A histidine, the only ring-bearing side chain at the site, sits on a helix of the target, profilin from Lichtheimiaceae. The site spans that helix and nearby strands, mixing nonpolar residues with an aspartate, a glutamine and lysines. Profilins are small actin-binding proteins.

Target sequence: MSWQQYVDENLIGTGNVSQAGIFGLKDGSPWATSPSFEVKSSDIKKIIAGFHDQGISLHMSGIHVAGVMYSVIKADNLSIYGKKGTSGVCIAKTEQCLVIGVYKEGIEIGNCAKTVEQMADFLRQKNY

Starting design, a 63-residue helical minibinder: SALEEEIEKVENILRKIEILLKKKRKMKAAGEDEAEVSIIIAWLERAQRDFKRKLAELLARAQ

Every structure and outcome here reflects a computed picture of the interface, and none is a laboratory measurement. Each round is compared with the baseline, the best design up to that point. The starting design has no reliably predicted position on the target.

## Round 1: Leu44

Changing binder leucine 44 to glutamate lowers predicted affinity. The substitution puts a charge in place of a nonpolar side chain on helix 2, but neither version docks with confidence, so contacts cannot explain the drop.

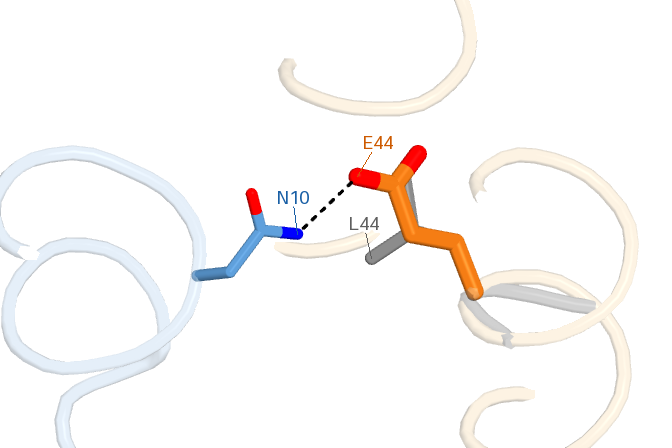
Leucine 44 to glutamate near target Asn10, with the old binder laid onto the new pose, the old side chain gray, the new one orange and target residues blue. In every panel, a dashed line is a polar contact in that particular model; the text counts only contacts that most of the models share.

## Round 2: Ile40 and Leu44

Isoleucine 40 to leucine and leucine 44 to alanine together leave predicted affinity about the same. Both helix 2 positions remain nonpolar, and the binder's placement remains uncertain.

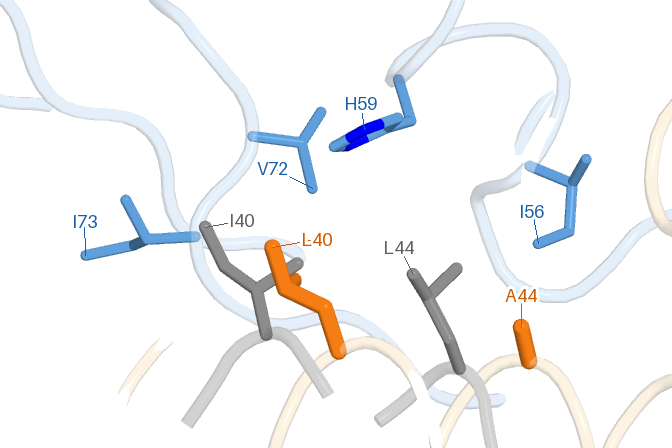
Isoleucine 40 to leucine and leucine 44 to alanine, with target Ile56, His59, Val72 and Ile73.

## Round 3: Ala47

Alanine 47 to lysine makes little difference to the calculation. A long, positive side chain on helix 2 does not settle the binder into a defined position.

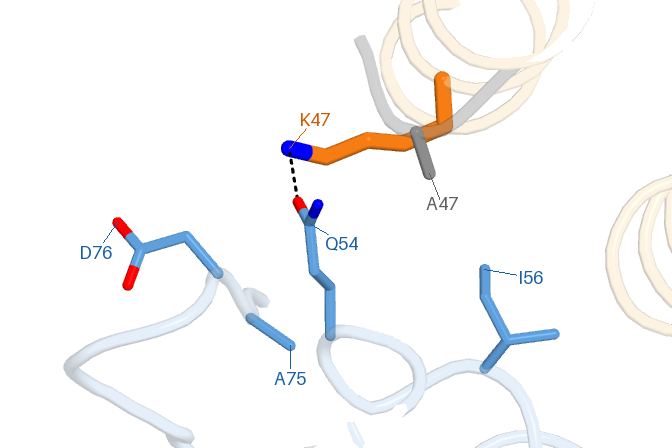
Alanine 47 to lysine, with target Gln54, Ile56, Ala75 and Asp76.

## Round 4: Leu20 and Glu36

With leucine 20 to methionine and glutamate 36 to glutamine, predicted affinity falls. The first adds side-chain flexibility on helix 1, and the second removes a charge from helix 2. No dependable contacts emerge, and their effects cannot be separated.

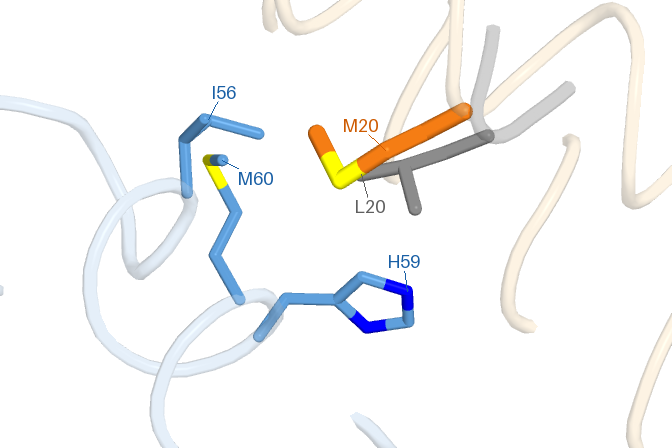
Leucine 20 to methionine, with target Ile56, His59 and Met60.

## Round 5: Trp43

Tryptophan 43 to leucine is disfavored by the calculation. Helix 2 trades a large aromatic ring for a smaller nonpolar group, but with both placements uncertain, the cause is unclear.

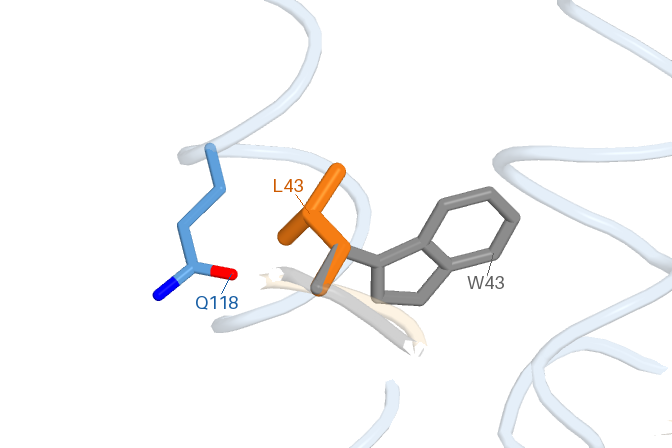
Tryptophan 43 to leucine near target Gln118, with the old binder laid onto the new pose.

## Round 6: Ile40

Isoleucine 40 to valine leaves predicted affinity essentially level. The side chain is one carbon shorter, and the docking is still unresolved.

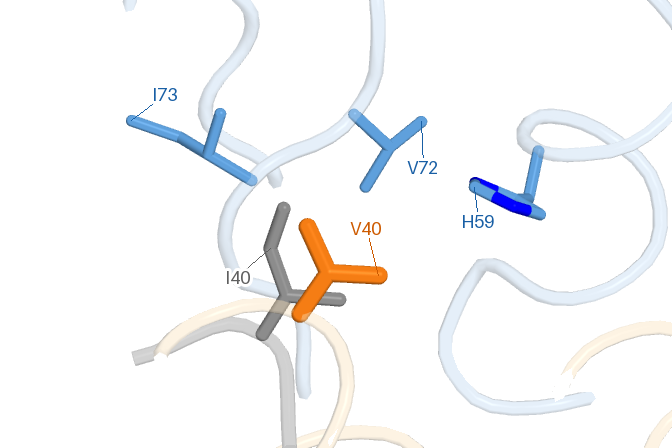
Isoleucine 40 to valine, with target His59, Val72 and Ile73.

## Round 7: Leu20

For leucine 20 to lysine, predicted affinity is lower. A charge may suit this helix 1 position poorly, although there are no trustworthy contacts to confirm it. The starting design remains the baseline.

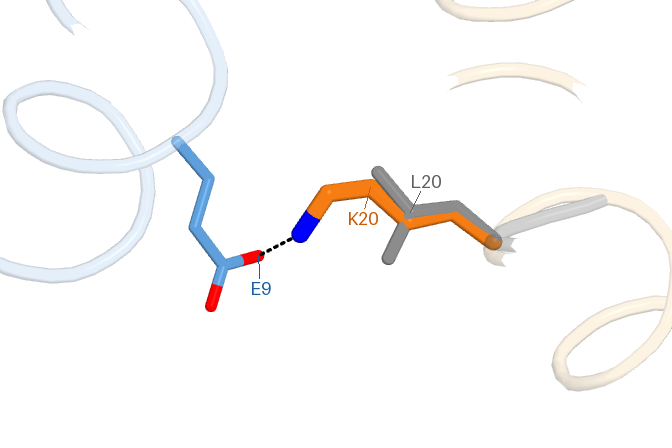
Leucine 20 to lysine near target Glu9, with the old binder laid onto the new pose.

## Round 8: Ile13

Isoleucine 13 to valine raises predicted affinity. The binder now takes a defined position, with Val13 on helix 1 resting against target Asp53 and Ile56. Valine keeps the branched, nonpolar character of isoleucine with less bulk, which may let the helices approach more closely. This design becomes the baseline.

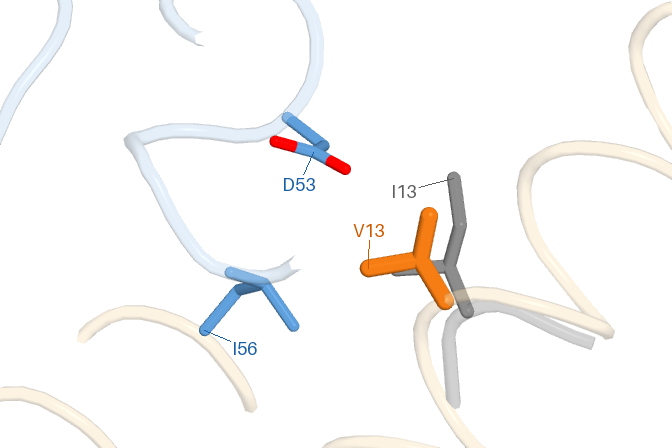
Isoleucine 13 to valine, with target Asp53 and Ile56.

## Round 9: Glu36

Glutamate 36 to isoleucine is favored by the calculation. The glutamate, on helix 2, lies against target Ile73 and forms a salt bridge with target Lys83. Isoleucine gives up that charge pair and packs against Lys83 instead. Exposed salt bridges often contribute little because water competes for both partners, so nonpolar contact with the lysine's carbon chain may be worth more. Ile36 is carried forward.

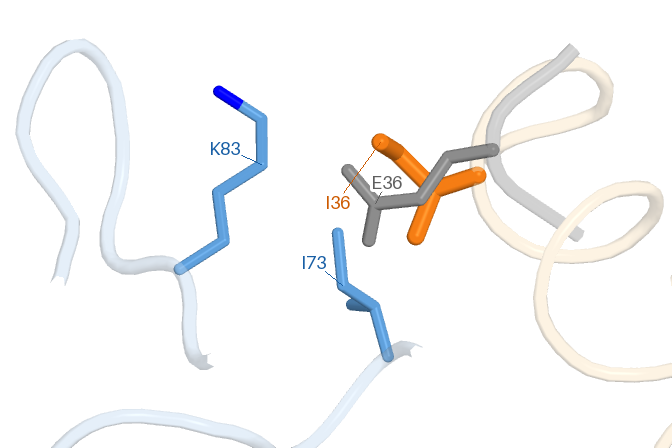
Glutamate 36 to isoleucine, with target Ile73 and Lys83.

## Round 10: Lys16 and Phe51

When lysine 16 to methionine is paired with phenylalanine 51 to aspartate, predicted affinity falls sharply. In the baseline, binder Lys16 contacts target Met60, while Phe51 on helix 2 lies against target Asp53 and Gln54. The variant no longer docks reliably. Losing the ring and placing a negative charge near Asp53 could both hurt, but this round cannot divide the blame between the substitutions.

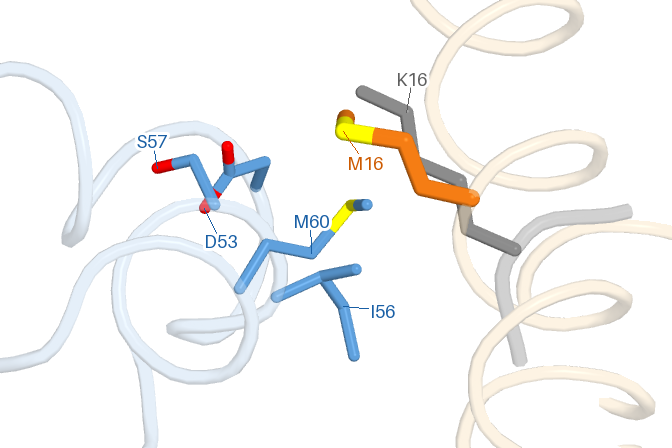
Lysine 16 to methionine, with target Asp53, Ile56, Ser57 and Met60.

## Round 11: Ala47

Alanine 47 to asparagine gives a much lower predicted affinity. Alanine only grazes target Gln54 and Ile56, whereas asparagine presses against Ile56. In this baseline, the larger polar group may be crowded against a nonpolar surface with no hydrogen bond to compensate.

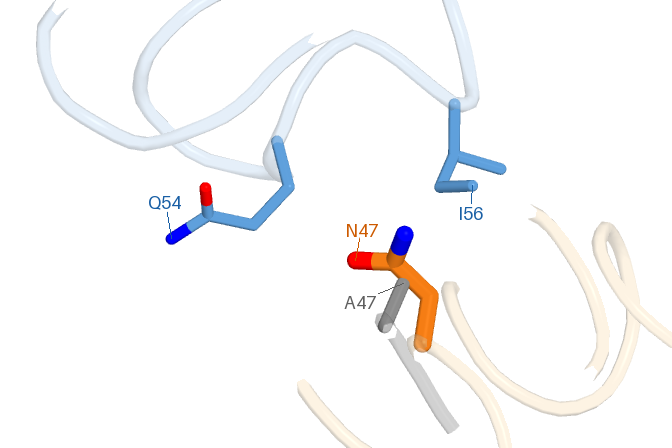
Alanine 47 to asparagine, with target Gln54 and Ile56.

## Round 12: Phe51

Phenylalanine 51 to serine is strongly disfavored by the calculation. The packing on target Asp53 and Gln54 disappears, along with any dependable placement of the binder. Serine is uncharged, so loss of the broad ring appears sufficient to do the damage, and could also account for round 10.

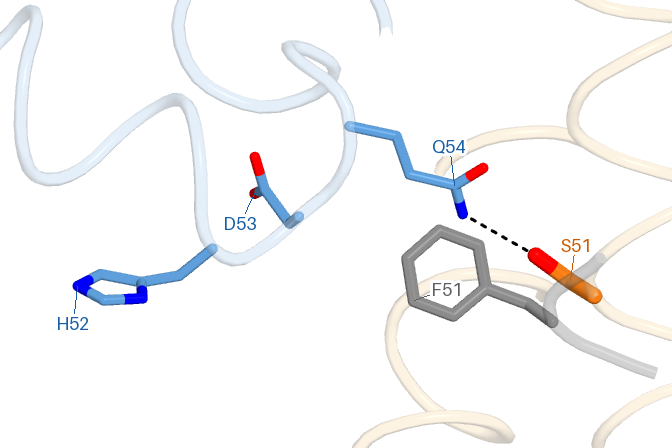
Phenylalanine 51 to serine, with target His52, Asp53 and Gln54.

## Round 13: Trp43

With tryptophan 43 to serine, predicted affinity rises. Tryptophan touches target Gly55, Ile56, His59 and the strand from Val72 to Ala75, and hydrogen bonds to the Ala75 backbone. Serine sheds that packing but also bonds to the Ala75 backbone. Binder Leu44 now reaches target His59, while binder Ile40 leaves His59 and Lys16 leaves target Met60.

The shift suggests that a small hydrogen-bonding group lets helix 2 seat better. Leucine, disfavored in the starting design, cannot make such a bond through its side chain. Ser43 joins the baseline.

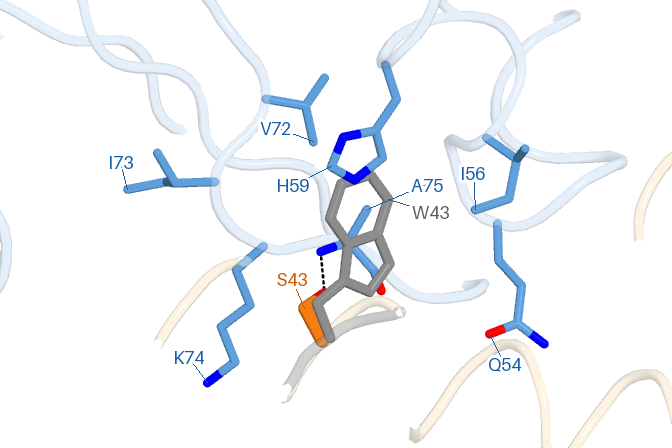
Tryptophan 43 to serine, with target Gln54, Ile56, His59 and Val72 through Ala75.

## Round 14: Ala47

Alanine 47 to asparagine, now alongside Ser43, leaves predicted affinity roughly unchanged. Asparagine again contacts target Ile56, but also hydrogen bonds to Gln54 and the Ala75 backbone. Binder Lys16 regains target Met60, while binder Asp50 loses its hydrogen bond to Gln54. Only position 43 differs from round 11, so removing the tryptophan probably gives the amide room to find partners. With no net gain, Ala47 stays.

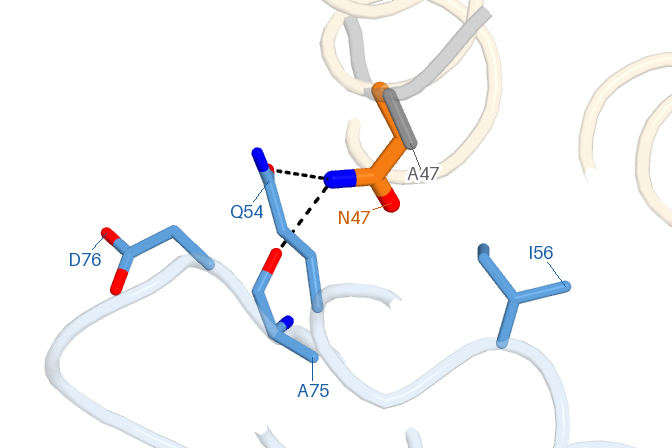
Alanine 47 to asparagine, with target Gln54, Ile56, Ala75 and Asp76.

## Round 15: Val13

Valine 13 to lysine produces a steep fall in predicted affinity. The contacts with target Asp53 and Ile56 give way to an uncertain placement, even though lysine could in principle pair with the aspartate. Taken with round 8, this points to a tight space that suits a compact nonpolar residue.

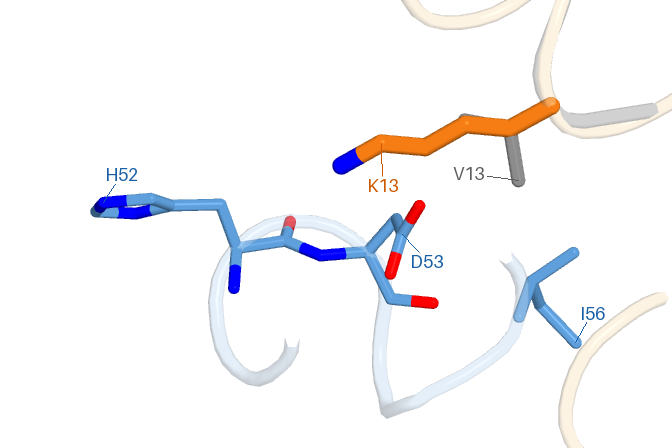
Valine 13 to lysine, with target His52, Asp53 and Ile56 and the variant laid onto the earlier design's pose.

## Round 16: Glu11 and Glu34

Predicted affinity is higher with glutamate 11 to arginine on helix 1 and glutamate 34 to valine on helix 2. Neither position touches the target consistently before or after, so contacts do not explain the gain. The binder's less negative charge might matter, but neither substitution can be credited alone. Both are kept.

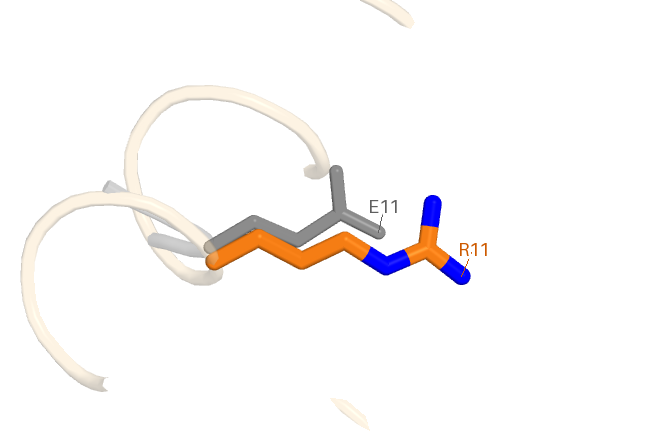
Glutamate 11 to arginine, with no target residue close enough to be drawn.

## What the target asks of a binder

The best design overall carries Arg11, Val13, Val34, Ile36 and Ser43. Its interface is confidently modelled, and its predicted affinity is far higher than that of the starting design.

Final sequence: SALEEEIEKVRNVLRKIEILLKKKRKMKAAGEDVAIVSIIIASLERAQRDFKRKLAELLARAQ

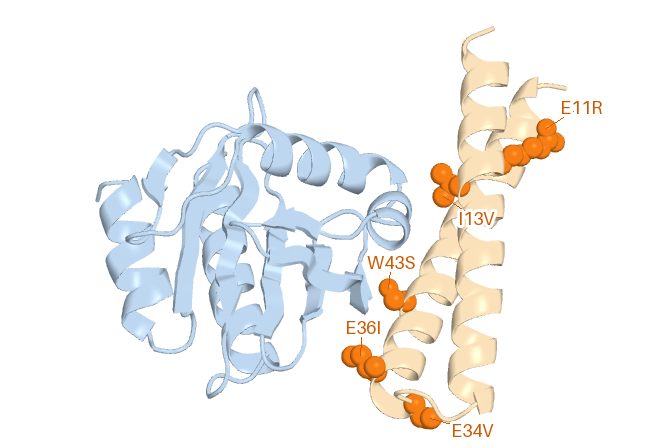
The final complex, with the target pale blue, the binder pale orange and the side chains that differ from the start as orange spheres.

The predictions favor a largely nonpolar face against the target's helix. Binder Val13, Lys16 and Ile17 gather around target Ile56, Leu20 covers His59 and Met60, and Leu44 also meets His59. Position 13 does best with compact valine, which also touches Asp53, and position 51 with a broad ring over Asp53 and Gln54.

Along the target's strand, the calculation favors a branched nonpolar residue at binder position 36, which ends up beside Ile40 on target Ile73. At position 43 it prefers a small polar side chain, with Ser43 lying against Lys74 and bonding to the Ala75 backbone. Alanine suffices at position 47.

The predictions argue against lysine at 13, a small polar residue at 51, and asparagine at 47 alongside tryptophan at 43. More tentatively, since those designs never dock reliably, they also disfavor lysine at 20 and glutamate at 44.